Side-chain changes in a minibinder against a rubrerythrin-domain protein

The surface covered by the binder consists of neighboring helices, where aromatic and aliphatic side chains lie among charged ones, and an extended strand near the target's C-terminus. The target is a rubrerythrin diiron-binding domain-containing protein from Candidatus Aminicenantes bacterium. The 80-residue binder starts with its first strand paired to the target strand and its second helix lying against the target helices.

Target sequence: MIKVTPEIKKAIEGALQLEIEGRQFFLAAAEATSHEKGKKMFKWLADEEVKHMEIFSQLFSEVLGNEDWRSQIQYQEKGEELPLVKKLKERISQTKGKQEVEALSIGIELEQRAIQLFEEAARQSLDPKAREIFTKIVEEEKFHYDLLQAQRDSLTKSGYWLDSSEFKMDGLF

Starting binder sequence: QREPKMKRRFRVRLRESKVEALRRLAEDFKREVEAENDVEIYVKEESPNTLIINLLFFDDDNVFEILKELYLKIRALLKQ

Folding the sequences together gives this model.
């Protein structure tokens, strides 16, 4: 059994909360976007958040033992509107004809926050299995970040990236 | 020569026993995607357990779909 530290517990709880909010945001972004390619992108990203929620739920069980930490996390996929969904609606109401660009900008910020959270969680994890999981999810969030960036650059016809982005995928873990 | 609008690279680390499967996947993907899109794809073995796939996009109509499809194919292979 792996010892649970307050840091690891907080990181896993934060990760689950972030994935829940991210899914709800991407679903709202899909609804706010009229362009079909953008809708498909946001729906796919919402599905990816479900996969991350499943991974963190499994990590919760395997690393934290059989204790049910779900009672400490608010799982409300229905009901109260989440902060990022409120932020999206507010920005869209203020910006005519730029709903997709605003949704992309908020989504980029969401992915950047996720990357930072999970990178720190990986650095502070003493458990090798937890570290590997956080690192793998960081790679996936970086890919989501780059997809959102590429779509926004395409829609705005503004600066293409000067340096290529690199996606690291590891099948040895 | 002309410059691409976007560049992307996948660096895939995997067991040596899977490298040939990944190379075949990448070469098939290259052939299929280049036939329908203005993109150039280059596959390079960096080491016995690392394959690099570079994508140079000369238009941006299908960048999301192309990157997503490659990502999903690689992810599926890595889960085997």
């Amino acid at each position: 059994m792996i010892k649970v530290t307050p840091e690891i517990k907080k990181a896993i709880e934060g990760a689950l909360q972030l994935e829940i909010e991210g899914r709800q945001f991407f679903l709202a972004a899909a609804e706010a976007t009229s362009h079909e390619k953008g809708k498909k992108m946001f729906k796919w990203l919402a599905d990816e958040e479900v996969k991350h929620m499943e991974i963190f739920s499994q990590l919760f069980s395997e690393v934290l033992g059989n204790e049910d930490w779900r009672s400490q996390i608010q799982y409300q996929e229905k009901g109260e509107e989440l902060p990022l969904v409120k932020k999206l609606k507010e920005r869209i109401s203020q910006t005519k004809g730029k709903q997709e660009v605003e949704a992309l900008s908020i989504g980029i910020e969401l992915e950047q926050r996720a990357i930072q959270l999970f990178e720190e969680a990986a650095r502070q994890s003493l458990d090798p299995k937890a570290r590997e999981i956080f690192t793998k999810i960081v790679e996936e969030e970086k890919f989501h970040y780059d997809l959102l960036q590429a779509q926004r650059d395409s829609l705005t016809k503004s600066g293409y990236w000067l340096d290529s982005s690199e996606f690291k995928m590891d099948g040895l873990f | 020569q002309r410059e691409p609008k976007m560049k992307r690279r996948f660096r895939v680390r995997l067991r040596e026993s899977k490298v040939e499967a990944l190379r075949r996947l990448a070469e098939d993907f290259k052939r299929e995607v280049e036939a329908e899109n203005d993109v150039e794809i280059y596959v390079k073995e960096e080491s016995p357990n690392t394959l690099i796939i570079n994508l140079l996009f000369f238009d941006d109509d299908n960048v999301f779909e192309i990157l997503k499809e490659l990502y999903l194919k690689i992810r599926a292979l890595l889960k085997q």

All structures and binding outcomes here come from computation, and none has been measured. Each round changes the best design so far, called the incumbent, and is judged against it.

Round 1 changes K to I at position 68, in the binder's second helix, where the lysine rests against target W44. The modelled interaction gets much weaker, and the starting design remains the incumbent. The variant has no reliable pose, so its contacts cannot be read. A short, β-branched side chain may be a poor substitute for a flexible, charged one beside W44.

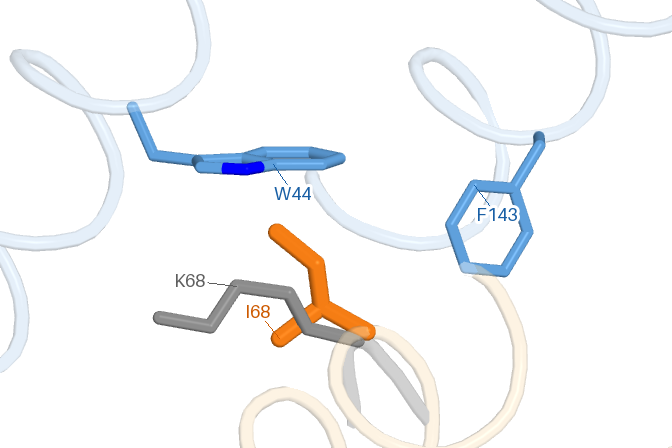
K to I at position 68 near target W44 and F143, with the variant overlaid on the earlier pose; in close-ups the old side chain is gray, the new one orange and target residues blue. Dashes in these pictures mark polar contacts in a single prediction; a bond that most other predictions lack is treated as absent in the text.

Round 2 changes E to K at position 36, a residue of the first helix with no persistent target contact. This is predicted to strengthen binding greatly, and the variant becomes the incumbent. K36 makes no lasting contact either, but the binder repositions. Its K5 backbone and M6 now meet target K37, and its D60 forms a salt bridge with target K40. Binder M6 leaves target A150, D60 leaves S154, and N62 loses its hydrogen bond to K37. The benefit appears indirect, and the contacts do not reveal how the charge reversal produces it.

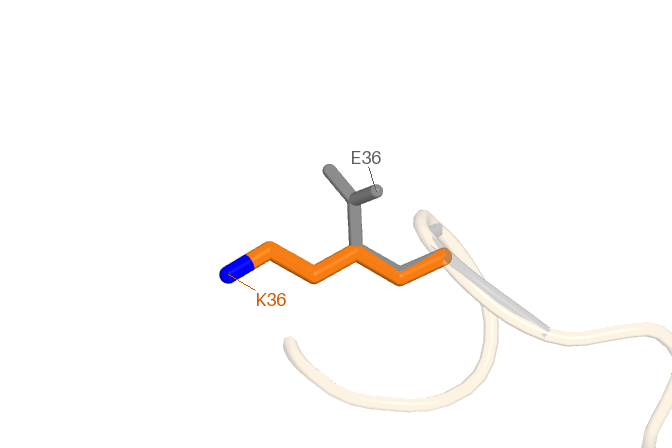
E to K at position 36, with the old binder overlaid on the new pose and no target residue near enough to draw.

Round 3 changes K to L at position 7 and D to Q at position 60. K7, in the first strand, touches target D163, while D60, in a loop, pairs with target K40. The variant is far inferior by the score and is set aside. L7 makes backbone hydrogen bonds with target D163 and S165, and Q60 reaches target S154 and S158. The pose moves, giving up the contacts with K37 and K40. Removing the acid at position 60 may release that anchor, although the two changes cannot be separated.

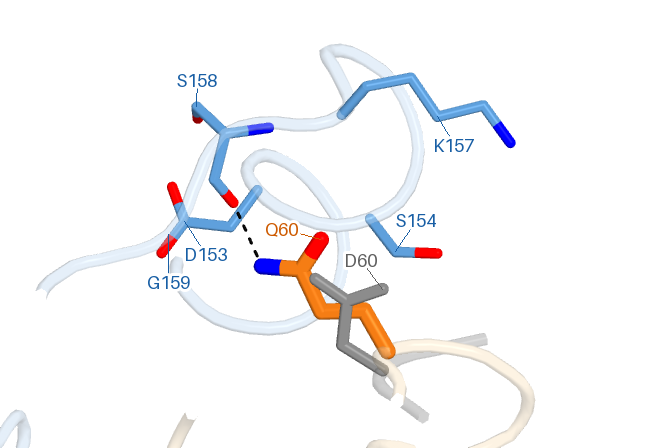
D to Q at position 60 near target S154, K157 and S158, with the old binder overlaid on the new pose.

Round 4 changes F to L at position 64 and Y to K at position 71, both in the second helix. F64 lies against target K40, M41, W44 and L147. Y71 contacts target K142, F143, D146, F167 and M169 and hydrogen-bonds to D146. The pair is predicted to weaken binding sharply and is dropped. L64 loses only K40, whereas K71 forms a salt bridge with D146 but loses K142 and F167. A plausible reading is that a charge pair cannot replace a ring bridging the target's helix and strand.

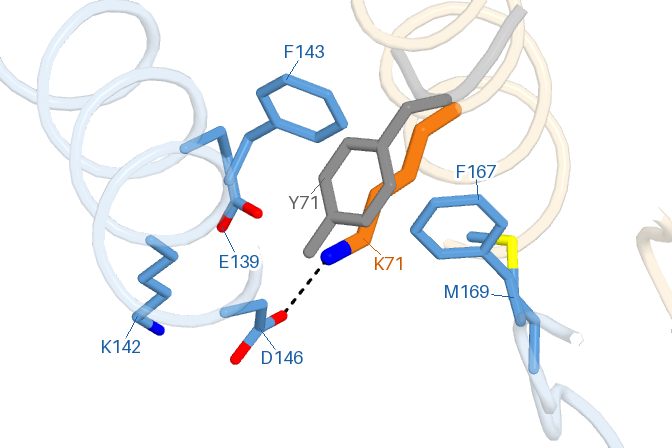
Y to K at position 71, with target F143, D146, F167 and M169.

Round 5 changes R to N at position 9 and K to Y at position 68. Strand residue R9 forms a salt bridge with target E166, and K68 now bridges target E48 and E140 while touching W44 and F143. The modelled interaction gets weaker, so the incumbent stands. N9 still pairs with the target backbone and hydrogen-bonds to E166, and Y68 hydrogen-bonds to E140 but leaves W44 and E48. Both changes remove a positive charge facing target acids, and either could account for the decline.

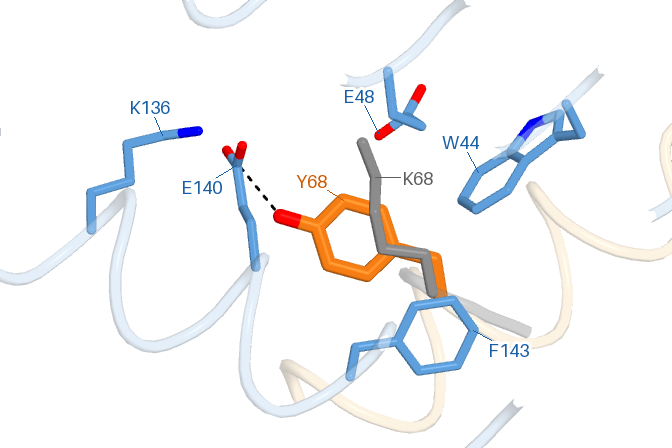
K to Y at position 68, with target W44, E48, E140 and F143.

Round 6 changes F to Y at position 10, where the first strand sets a ring against target F167 and M169. By the score the variant is much inferior, and it is discarded. Y10 keeps both contacts and gains a hydrogen bond to target D146, but the binder shifts away from K37 and K40, with its M6 moving to target A150, D153 and S154. Accommodating a hydroxyl at this nonpolar site may pull the binder out of its better pose.

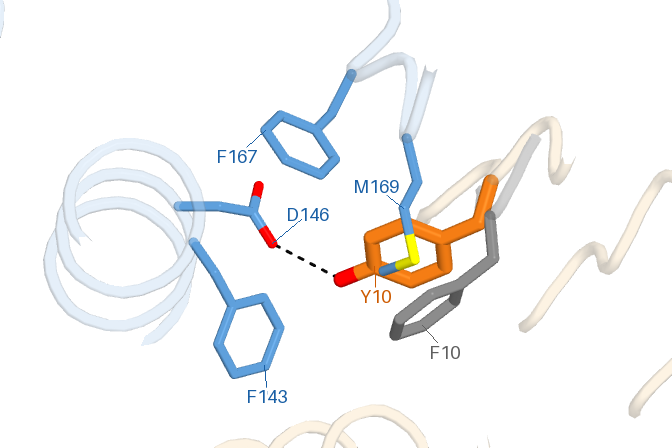
F to Y at position 10 near target D146, F167 and M169, with the old binder overlaid on the new pose.

Round 7 changes E to L at position 65 in the second helix. The glutamate pairs with target K51 but also lies near the like charge of target E48. Predicted binding is essentially unchanged, and the incumbent keeps E65. L65 only grazes target W44. The lost attraction and the relieved repulsion may roughly cancel.

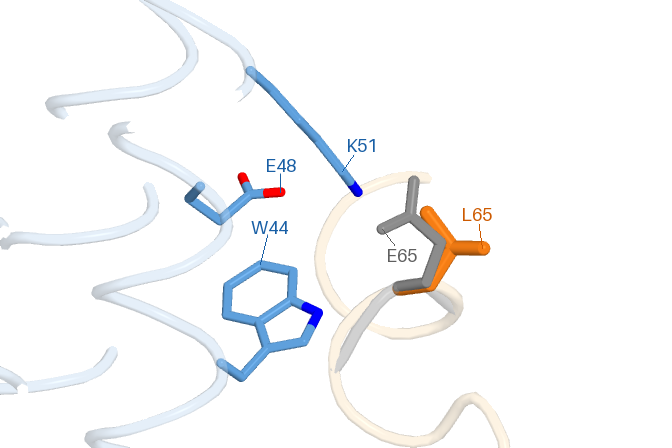
E to L at position 65, with target W44, E48 and K51.

Round 8 changes D to T at position 60, the partner of target K40, and Y to E at position 71, the ring spanning target F143 and F167. The modelled interaction becomes far weaker, and neither change is kept. T60 has no stable target contact. E71 loses K142 and F167 and puts a negative charge beside target D146. The missing salt bridge, the reduced packing and the repulsion could all contribute.

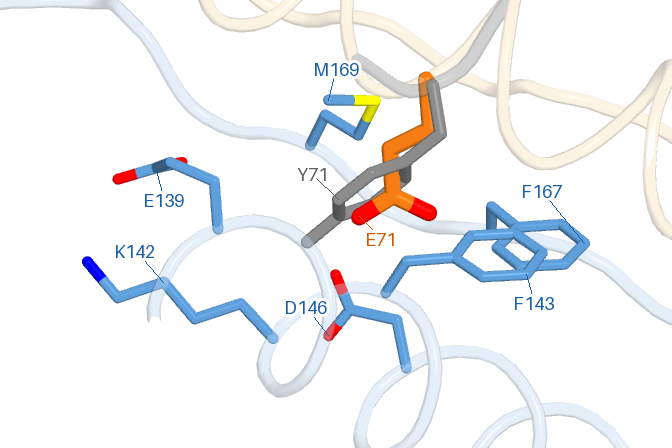
Y to E at position 71, with target K142, F143, D146 and F167.

Round 9 changes R to P at position 9 and R to E at position 75. R9 pairs with target E166, while R75, in the second helix, pairs with target E139 and touches M169. Together they are predicted to weaken binding greatly, leaving the incumbent in place. P9 retains a backbone hydrogen bond with target F167 but no salt bridge. E75 finds target K136 yet lies near E140, and the pose slips from K37 and K40. Proline lacks an amide hydrogen and suits strand pairing poorly, but the charge reversal may be just as costly.

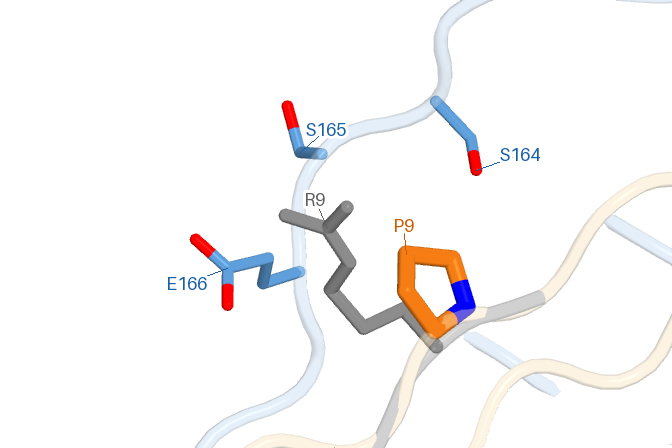
R to P at position 9 near target S164, S165 and E166, with the old binder overlaid on the new pose.

Round 10 changes F to V at position 10 and Y to L at position 71. Both rings contact target F167 and M169, and Y71 also reaches K142, F143 and D146. This variant is far inferior by the score and goes no further. V10 keeps its partners, while L71 loses K142 and D146, including the hydrogen bond. Shrinking both residues probably leaves their shared patch underfilled.

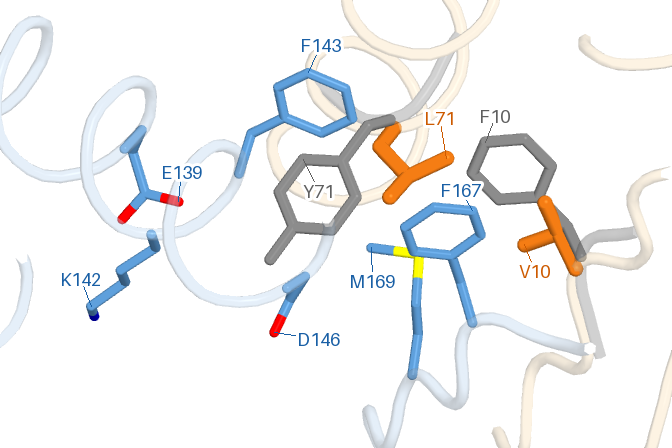
F to V at position 10 and Y to L at position 71, with target F143, D146, F167 and M169.

Round 11 changes K to E at position 5 and Y to W at position 71. K5, in the first strand, hydrogen-bonds through its backbone to target K37, and Y71 covers the patch around target F143. The modelled interaction gets stronger, and both changes enter the incumbent. E5 forms a salt bridge with K37. W71 keeps all the tyrosine's partners and a hydrogen bond to D146, while binder L78 replaces R75 against target M169. Complementary charge and a broader ring could each help, and neither is tested alone.

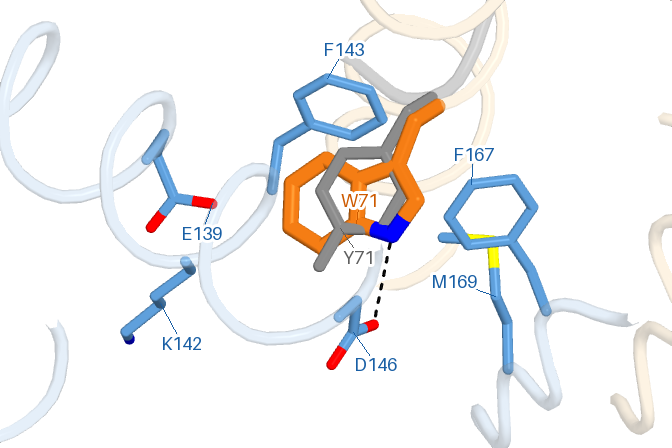
Y to W at position 71, with target K142, F143, D146, F167 and M169.

Round 12 changes F to L at position 10, again the ring against target F167 and M169. The score barely moves, so F10 stays. L10 touches only F167, and binder L78 also loses M169. With W71 present, position 10 seems to need nonpolar bulk but not necessarily a ring.

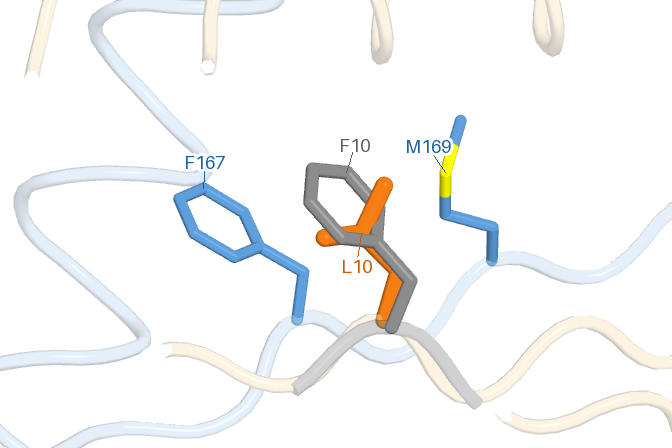
F to L at position 10, with target F167 and M169.

Round 13 changes K to S at position 79, where the end of the second helix forms a salt bridge with target E139. Predicted binding holds level, and the incumbent is retained. S79 has no regular target partner. The bridge is probably dispensable, perhaps because binder R75 also pairs with E139.

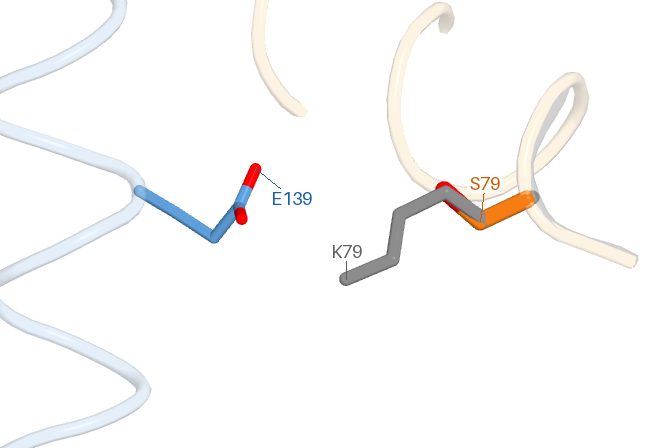
K to S at position 79, with target E139.

Round 14 changes E to D at position 65, the acid near target E48 and K51. The modelled interaction is about as strong as before, and the change is not adopted. The shorter D65 loses K51, hydrogen-bonds to target W44 and remains near E48. As with leucine, the result suggests that the K51 bridge contributes little overall.

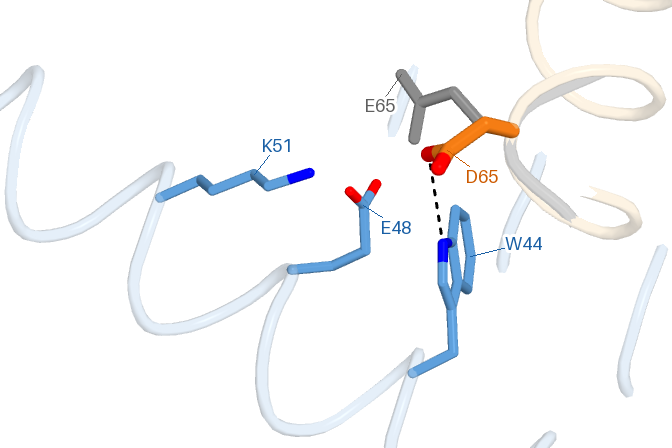
E to D at position 65, with target W44, E48 and K51.

Round 15 changes R to F at position 8 and W to Y at position 71. Strand residue R8 hydrogen-bonds to target S165 and the D163 backbone, and W71 spans the patch around F143. The variant is comparable by the score, so the incumbent continues. F8 lies against target L162 and S165, and Y71 covers the same residues as tryptophan, adding a hydrogen bond to the K142 backbone. Binder K7 gains a salt bridge with target D163, while E5 trades its bridge with K37 for a backbone hydrogen bond. Either ring appears workable at position 71, though the two changes may offset each other.

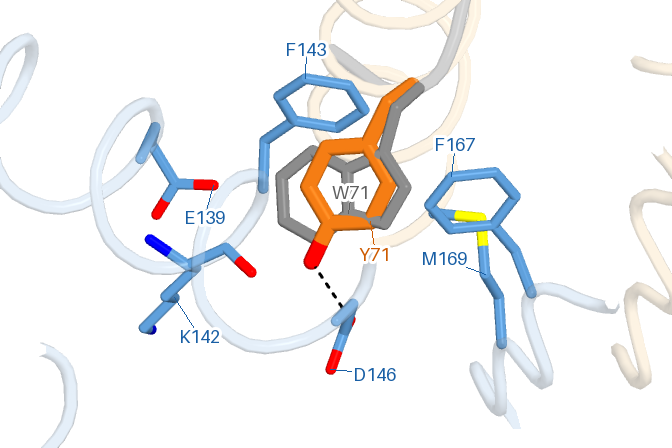
W to Y at position 71, with target K142, F143, D146, F167 and M169.

Round 16 changes L to A at position 78, a second-helix residue resting on target M169 and G171. No appreciable effect on binding is predicted, and L78 is retained. A78 only brushes G171, while binder L14 and R15 gain contacts with target G171 and F173, respectively. These may compensate, or the leucine may simply be peripheral.

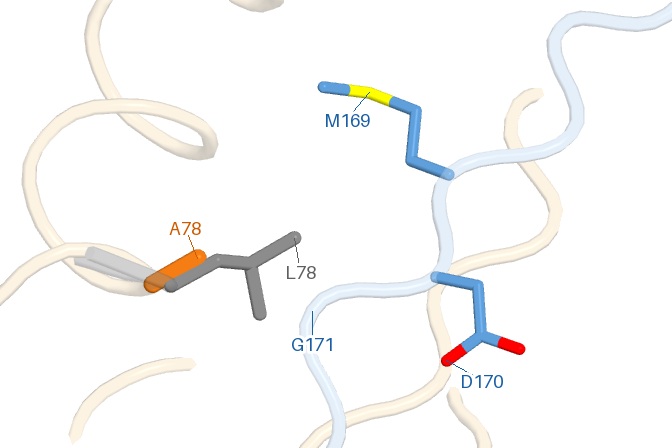
L to A at position 78, with target M169, D170 and G171.

Round 17 changes F to M at position 10, against target F167 and M169, and F to L at position 64, against target K40, M41, W44 and L147. The modelled interaction stays about the same, and the incumbent holds. M10 keeps F167, and L64 keeps all but K40. Both sites apparently accept a sizeable aliphatic residue, which points to lysine at position 71 as the likelier liability in round 4, although the backgrounds differ.

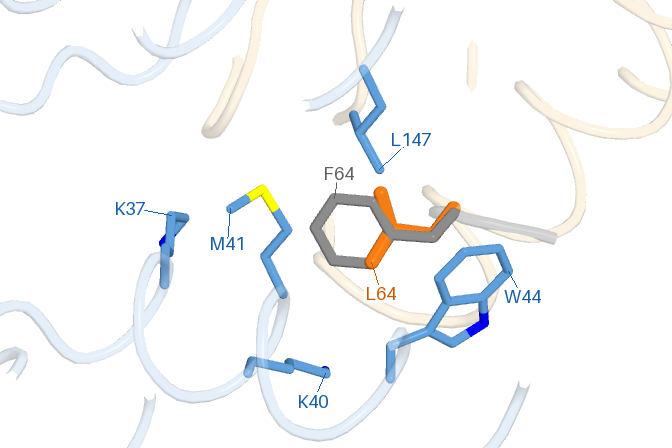
F to L at position 64, with target K40, M41, W44 and L147.

The best design overall is the incumbent from round 11, carrying K to E at position 5, E to K at position 36 and Y to W at position 71. Its interface is confidently modelled, and it is predicted to bind much more strongly than the start.

Final binder sequence: QREPEMKRRFRVRLRESKVEALRRLAEDFKREVEAKNDVEIYVKEESPNTLIINLLFFDDDNVFEILKELWLKIRALLKQ

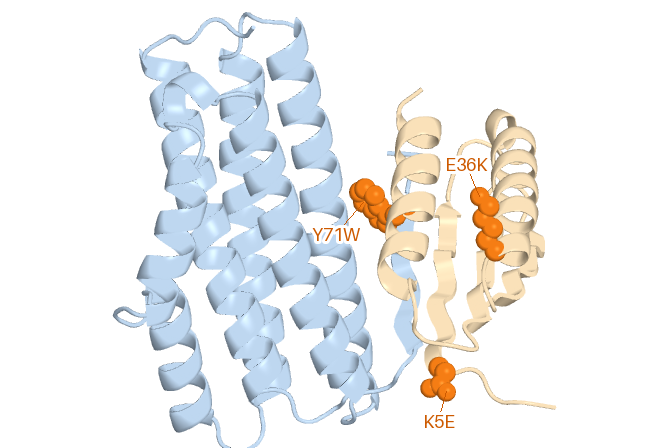
The whole final complex, with the target pale blue, the binder pale orange and side chains that differ from the start as orange spheres.

For this target, the predictions favor a binder strand at positions 7 to 13 paired with the target backbone from D163 to G171, with arginines facing E166 and D170. At the center they favor tryptophan or tyrosine at binder position 71, covering target F143, F167 and M169 and hydrogen-bonding to D146. Binder positions 10 and 64 suit sizeable nonpolar residues, which need not be aromatic. Around this core, the preferred design places acids at positions 5 and 60 toward target K37 and K40, lysine at 68 toward E48 and E140, and arginine at 75 toward E139. Lysine at binder position 36 is strongly favored despite lying outside the interface, while positions 65, 78 and 79 tolerate the substitutions tried.

The clearest changes to avoid are tyrosine at binder position 10 and, in the starting background, isoleucine at 68. On the less certain evidence of paired changes, the predictions also disfavor a nonaromatic residue at 71, loss of the acid at 60, and loss of the positive charges at 9, 68 and 75.